Side-chain substitutions in a minibinder against an Actinomycetota polyketide cyclase family protein

The target is an Actinomycetota protein, or possibly one domain of it, annotated as "polyketide cyclase / dehydrase and lipid transport".

Target sequence: MAIVQHEISINRTPDEVWAVLGEFGGLDTWMDGVESCVVNGKTREIEIAGGMKVSEDEVARDEANRTYSYTVNGHGLPVDKWLSTVAVEAQGDGSRATWTLEMEPDDFAEGIAGIYKGALDTLKAHVEG

Starting binder sequence: LRTYPGVPGEERQRLLEAEFAALKDRLAELIASGAPKRDQIRTFSELMLVMRDYQDVVFERRRAAQ

Computed backbone of the complex, before any changes:
């Protein structure tokens, strides 16, 4: 099992950042490489450039603490567990956003976490722009 | 693995999309055939590198269009 986290500092309030990151169906508005994101209940159906599709189920949400967790399915990879968590917390006058990956087996974790790191970069650019 | 450094942004984006699609299909074939795990991991790593470069190109093109 691997637990890998990336973080970024964003020069916006936690509420401003959460308005973007915390929107479960909003990925295609800010995350480069996501061509569509359609929500049905607690599930988002995501189409990625090049034709990859994944299905993600929100399994926990805490609005007061600005965090949610989801499982990732439909990818076809030989993984037993893929749980990811996003969070936003206050950091000085701005925010600290985090994306955490829990994966078992851990063989694919570094590659996936690298995508999350890039996503945090685009989140920062989006909300600060 | 090809990531097309030096190719103009529009063309590079298109080439990276095609490379991503090809690697996705190859990974699916390797998994379905029960290929050695090291081959699956290597192909997946290549797929993630292409995705990363694609995100960078899309981001750069978006900012240039503002």
């Amino acid at each position: 099992m691997a637990i890998v986290q990336h973080e970024i500092s964003i020069n916006r309030t936690p509420d401003e950042v959460w308005a973007v990151l915390g929107e479960f169906g909003g990925l295609d508005t800010w995350m480069d490489g996501v061509e569509s994101c359609v929500v049905n209940g607690k599930t988002r159906e995501i189409e990625i450039a090049g034709g990859m599709k994944v299905s993600e189920d929100e399994v926990a949400r805490d609005e007061a603490n600005r965090t949610y967790s989801y499982t990732v399915n439909g990818h076809g990879l030989p993984v037993d567990k893929w749980l990811s968590t996003v969070a936003v917390e206050a950091q000085g006058d701005g925010s600290r956003a985090t994306w955490t990956l829990e994966m078992e087996p851990d063989d694919f974790a570094e590659g996936i976490a690298g995508i999350y790191k890039g996503a945090l970069d685009t989140l920062k650019a989006h909300v600060e722009g | 693995l090809r990531t097309y450094p030096g190719v103009p942004g529009e063309e590079r984006q298109r080439l990276l999309e095609a490379e991503f699609a090809a690697l996705k299909d190859r990974l699916a074939e390797l998994i379905a055939s029960g290929a050695p795990k090291r081959d699956q991991i290597r192909t997946f790593s290549e797929l993630m590198l292409v995705m990363r470069d694609y995100q960078d190109v899309v981001f750069e093109r978006r900012r240039a269009a503002q």

All structures and binding effects described here are computed, and none has been measured.

1. The first candidate carries Phe20Leu in helix 1, which is expected to enhance affinity over the starting design and so sets the baseline. Phe20 lies against target Ile48, Ala49, Gly50 and Met52, whereas leucine keeps only Ala49. Binder Lys24 now reaches target Gly50, and binder Leu47 target Met52, so the smaller side chain may let its neighbours settle closer.

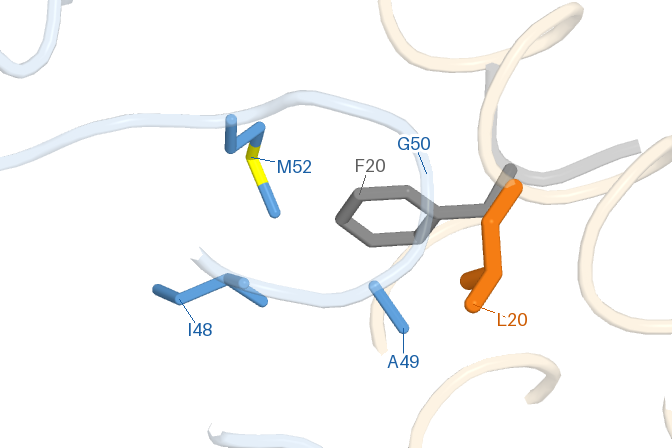
Phe20Leu beside target Ile48, Ala49, Gly50 and Met52, with the old side chain gray, the new one orange and target residues blue. The close-ups each come from a single predicted structure, whose polar contacts are dashed; a bond that most other predictions lack is treated as absent in the text.

2. Phe59Arg, in helix 2, is predicted to destabilize the complex. The ring rests on target Ala125, while arginine only grazes target Asp32 and Thr122. A flexible, charged side chain seems a poor substitute at this nonpolar contact.

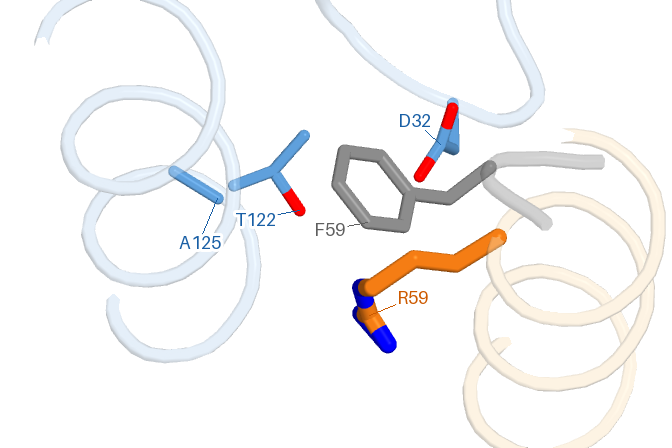
Phe59Arg with target Asp32, Thr122 and Ala125.

3. Combining Lys24Leu, Ile41Asn, Met51Tyr and Arg62Met makes the modelled interaction far weaker. In the baseline, these positions supply contacts that include Met51 against target Ile48 and Ile115, and a salt bridge from Arg62 to target Asp32. The candidate cannot be placed reliably, so no single mutation can be blamed.

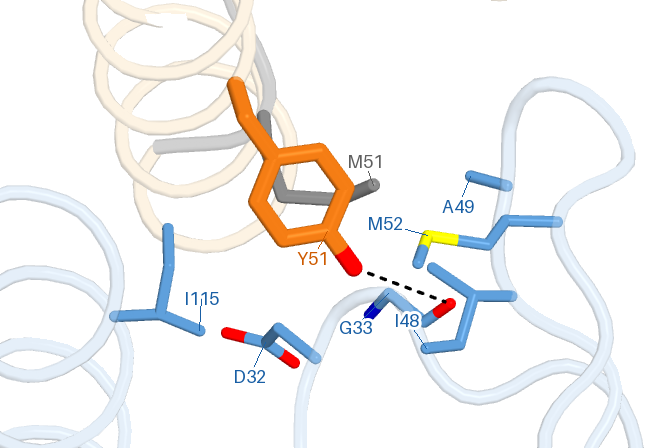
Met51Tyr among target Ile48, Met52 and Ile115.

4. Phe59Leu is expected to reduce affinity sharply. Leucine merely brushes target Asp32, Thr122 and Ala125, and binder Leu47 and Arg52 lose their packing against target Met52 and Ile115, respectively. Hydrophobicity alone appears insufficient here; taken with the arginine result, this suggests that the broad aromatic ring matters.

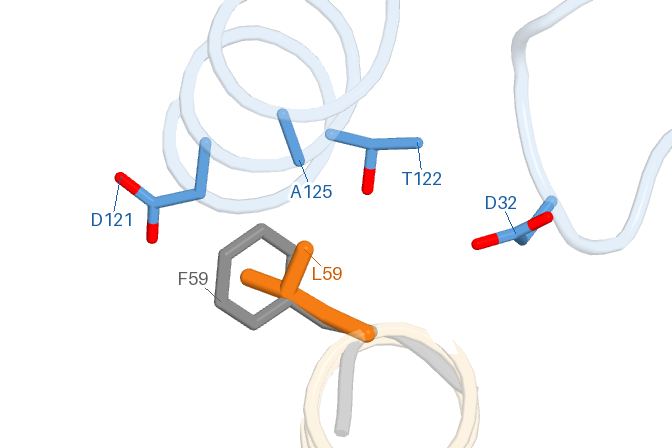
Phe59Leu near target Thr122 and Ala125, with the old binder laid onto the new pose.

5. The candidate with Ile31Arg, Phe44Trp, Met48Leu and Arg52Phe underperforms severely in silico. Binder Ile31, Phe44 and Met48 normally cover a nonpolar surface that includes target Leu77, Phe108 and Ile115. Added charge or altered shape could disturb that fit, but no dependable pose is available to show it.

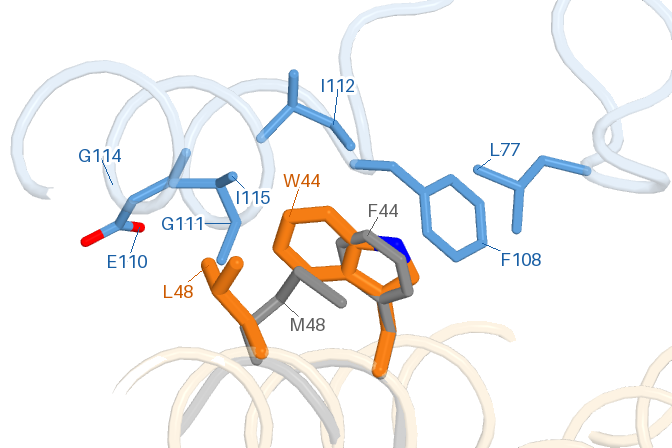
Phe44Trp and Met48Leu laid onto the earlier pose, near target Leu77, Phe108 and Ile115.

6. With Leu27Trp, Leu47Phe, Arg52Leu and Tyr54Phe, the modelled interaction gets weaker. Trp27 sits more firmly on target Leu77, and Phe47 keeps target Met52. However, Leu52 gives up a hydrogen bond to the backbone of target Gly114, and Phe54 one to target Glu35. These polar losses may outweigh the added packing, although the effects cannot be separated.

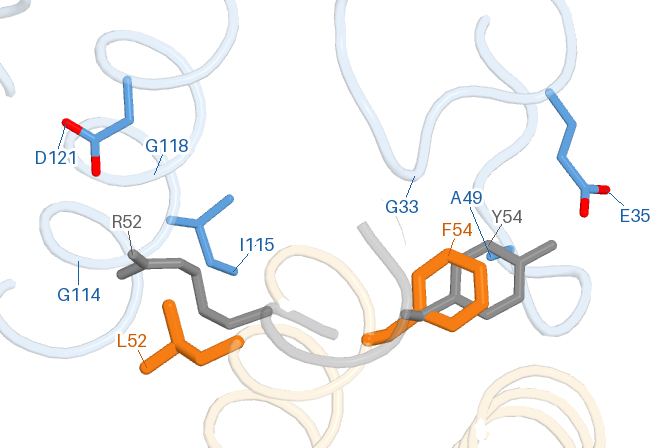
Arg52Leu and Tyr54Phe with target Glu35, Gly114 and Ile115.

7. Leu47Tyr leaves predicted affinity about the same and is not retained. Either side chain meets target Met52. Binder Phe44 loses target Leu77 and binder Met51 loses target Ile48, so any benefit from the ring may be offset nearby.

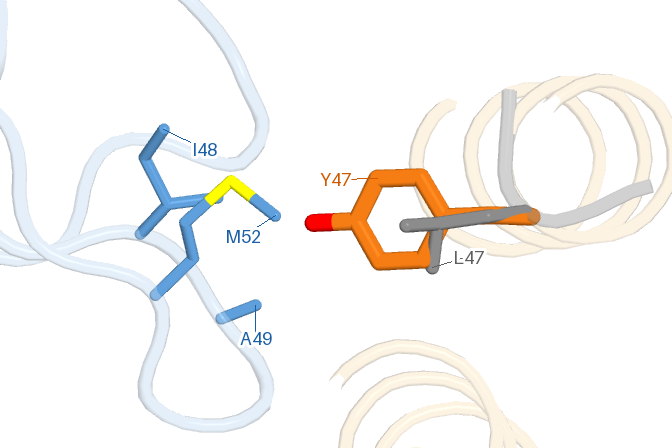
Leu47Tyr beside target Ile48, Ala49 and Met52.

8. Met48Arg underperforms in silico. Arginine preserves the contacts with target Gly111 and Ile115 and adds a hydrogen bond to the Gly111 backbone. Yet the pose shifts, and helix 1 loses contacts with target Gly50 and Gly51. Accommodating a charge on this nonpolar surface probably costs more than the bond returns.

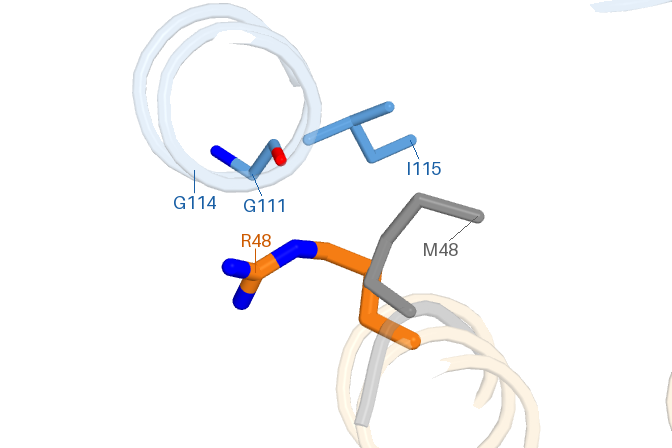
Met48Arg against target Gly111, Gly114 and Ile115.

9. Lys24Ser is predicted to stabilize the complex greatly and joins Phe20Leu in the baseline. Lysine spans target Gly50, Gly51 and Met52, while serine touches only Met52. Elsewhere, binder Ile41 gains target Pro105, and binder Phe44 gains target Pro78 and Val79. The benefit may therefore come indirectly, from better seating of helix 2.

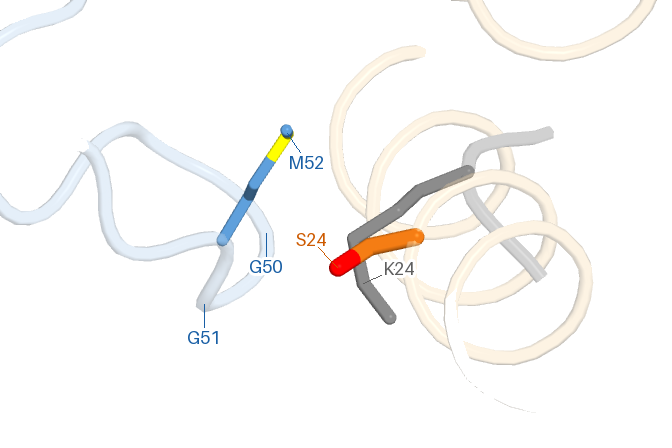
Lys24Ser with target Gly50, Gly51 and Met52.

10. Gln55Trp makes the modelled interaction much weaker. Glutamine hydrogen-bonds to the backbone of target Asp32; tryptophan trades this for packing against target Met31, Val34 and Ile48. Binder Leu20 and Ala21 lose target Ala49 and Gly50, suggesting that the bulky indole displaces helix 1.

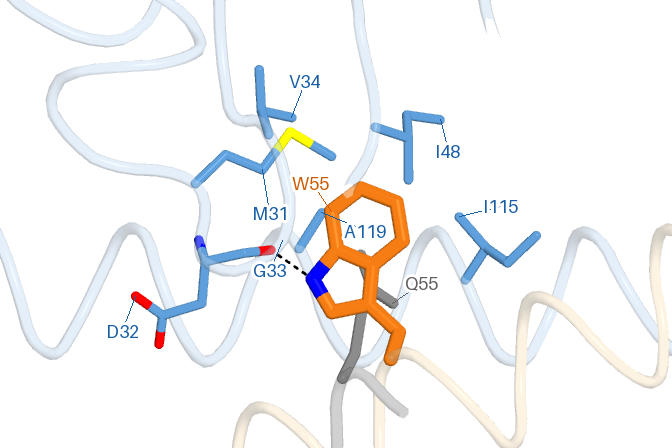
Gln55Trp among target Met31, Asp32, Val34, Ile48 and Ile115.

11. Ser45Asn is expected to reduce affinity. Both residues hydrogen-bond to the backbone of target Asp107, but asparagine loses target Phe108, and binder Ile41 parts from target Pro78 and Pro105. The amide may fit less neatly, despite new contacts made by binder Phe44.

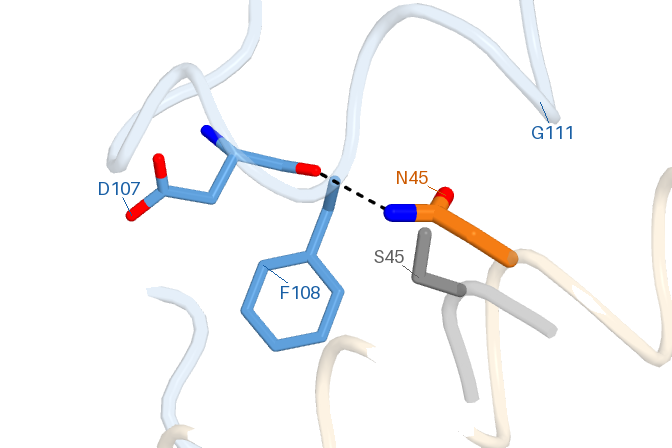
Ser45Asn beside target Asp107, Phe108 and Gly111.

12. Together, Glu17Asn, Ala21Met, Lys37Met and Arg62Leu are predicted to destabilize the complex severely. Asn17 removes a possible repulsion from target Glu35, but Met21 loses target Gly50 and Leu62 cannot form the salt bridge to target Asp32. The binder adopts a different pose, carrying position 37 from near target Pro78 to Asp32, Ile115 and Gly118, which obscures the individual effects.

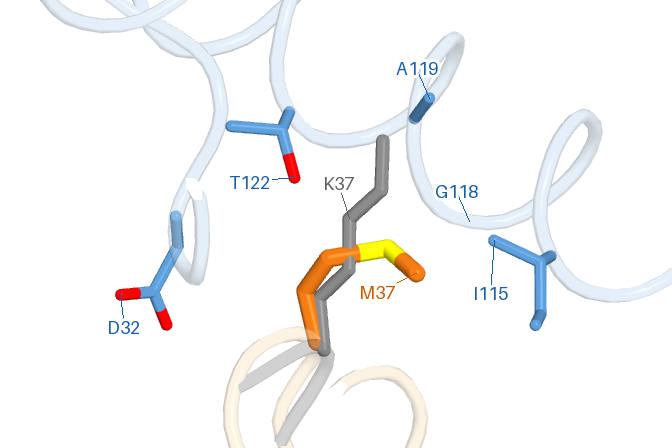
Lys37Met near target Asp32, Ile115 and Gly118, with the old binder laid onto the new pose.

13. Ser45His performs on a par with the baseline in silico, and serine stays. Histidine gives up the hydrogen bond to target Asp107 but lies against target Gly111 and Ile112 as well as Phe108. The extra packing plausibly compensates for the lost bond.

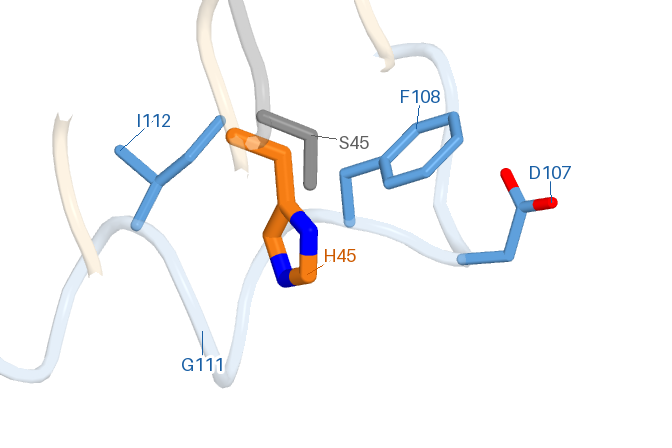
Ser45His with target Asp107, Phe108, Gly111 and Ile112.

14. Tyr54Phe leaves the modelled interaction essentially unchanged and is not carried forward. Both rings cover target Gly33 and Ala49. In this baseline the tyrosine makes no hydrogen bond to target Glu35, which may explain why its hydroxyl is dispensable.

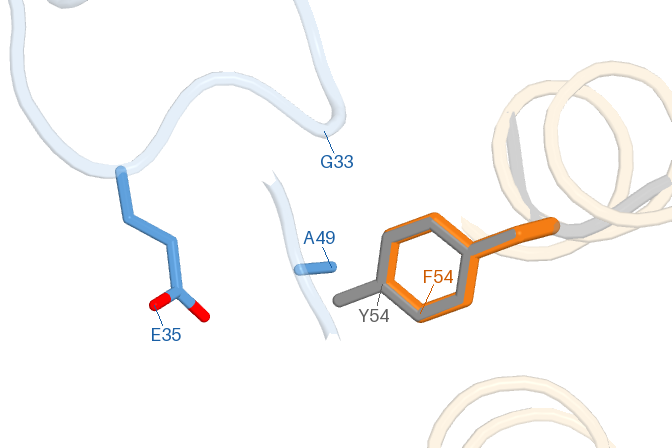
Tyr54Phe beside target Gly33, Glu35 and Ala49.

15. For Met48Glu, a large reduction in affinity is expected. Methionine by now nestles among target Trp82, Phe108, Gly111, Ile112 and Ile115, whereas glutamate reaches only target Gly114 and Ile115 in a shifted pose. Burying a carboxylate means stripping away its water, and, as with arginine, the site appears to resist charge.

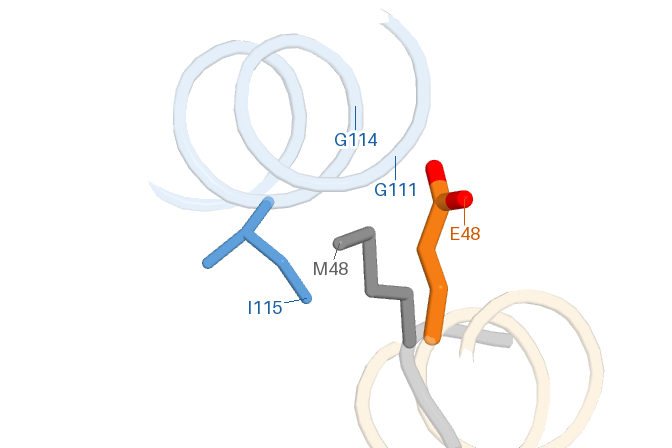
Met48Glu near target Gly111, Gly114 and Ile115, with the old binder laid onto the new pose.

16. The candidate bearing Ser24Lys, Leu47Trp, Arg52Ala and Gln55Ile outperforms the baseline in silico and replaces it. Lys24 regains target Gly51, and Trp47 reaches target Ile48 as well as Met52. Ala52 forgoes a salt bridge to target Glu110 but fits against Gly114 and Ile115, while Ile55 exchanges the hydrogen bond to target Asp32 for contact with Gly118. Closer nonpolar packing may explain the gain, though no mutation is isolated. Lysine returns despite the earlier advantage of serine, so either its cost depends on context or the other mutations outweigh it.

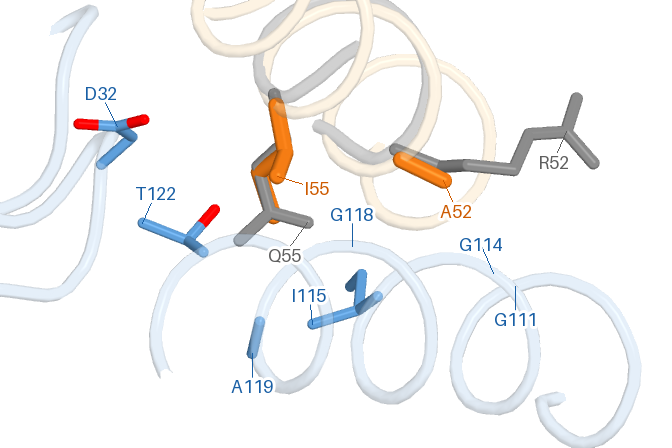
Gln55Ile and Arg52Ala with target Asp32, Gly114, Ile115 and Gly118.

17. With Lys37Thr, Ile41Gln, Phe44Val and Met48Lys, the modelled interaction gets far weaker. Lys37 has no stable partner, but binder Ile41, Phe44 and Met48 all meet target Phe108 and nearby nonpolar residues. Adding polarity and removing the ring probably undermines this cluster, although the pose is too uncertain to confirm it.

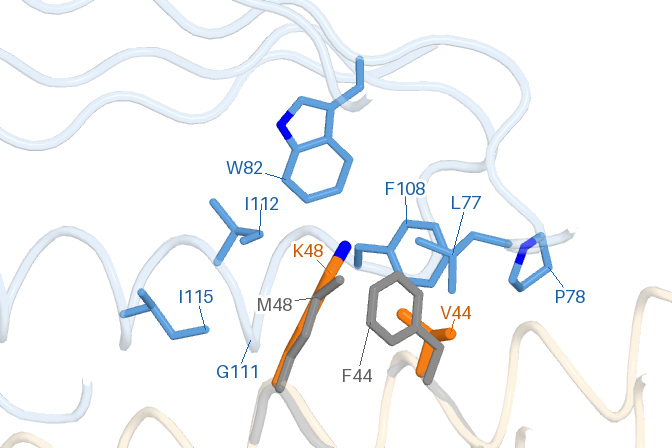
Phe44Val and Met48Lys laid onto the earlier pose, near target Leu77, Trp82, Phe108 and Ile115.

The best design overall is candidate 16, which differs from the start by Phe20Leu, Leu47Trp, Arg52Ala and Gln55Ile. Its interface is confidently modelled, and it far outperforms the starting design in silico.

Final binder sequence: LRTYPGVPGEERQRLLEAELAALKDRLAELIASGAPKRDQIRTFSEWMLVMADYIDVVFERRRAAQ

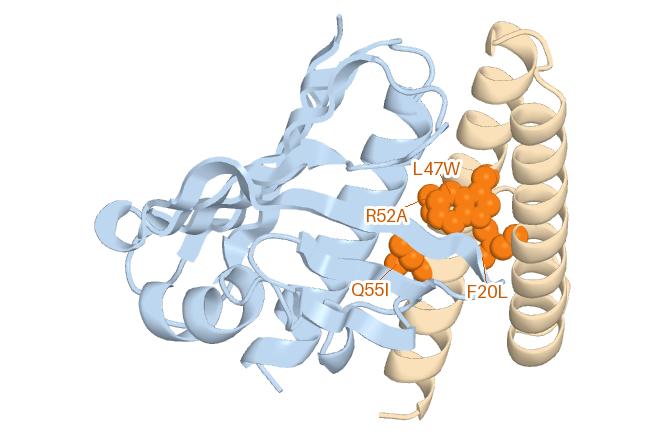
The final complex, with the target pale blue, the binder pale orange and side chains that differ from the start as orange spheres.

The predictions favor a largely nonpolar face on binder helix 2. Ile41, Phe44 and Met48 cover the surface around target Pro78, Trp82 and Phe108, and methionine is preferred to either charge at position 48. At position 59, near target Ala125, phenylalanine is preferred to leucine or arginine. Binder Trp47, Ala52 and Ile55 are favored as a group, joining Met51 around target Ile48 and Ile115. Position 54 accepts tyrosine or phenylalanine, and position 45 serine or histidine. Binder Arg62 retains its salt bridge to target Asp32, though its value is not tested alone.

On helix 1, the predictions favor leucine over phenylalanine at position 20 and, as a single mutation, serine over lysine at position 24. They argue against charge at position 48, loss of the ring at 59, tryptophan at 55 and asparagine at 45, and more generally against local gains in contact that unseat the rest of the binder.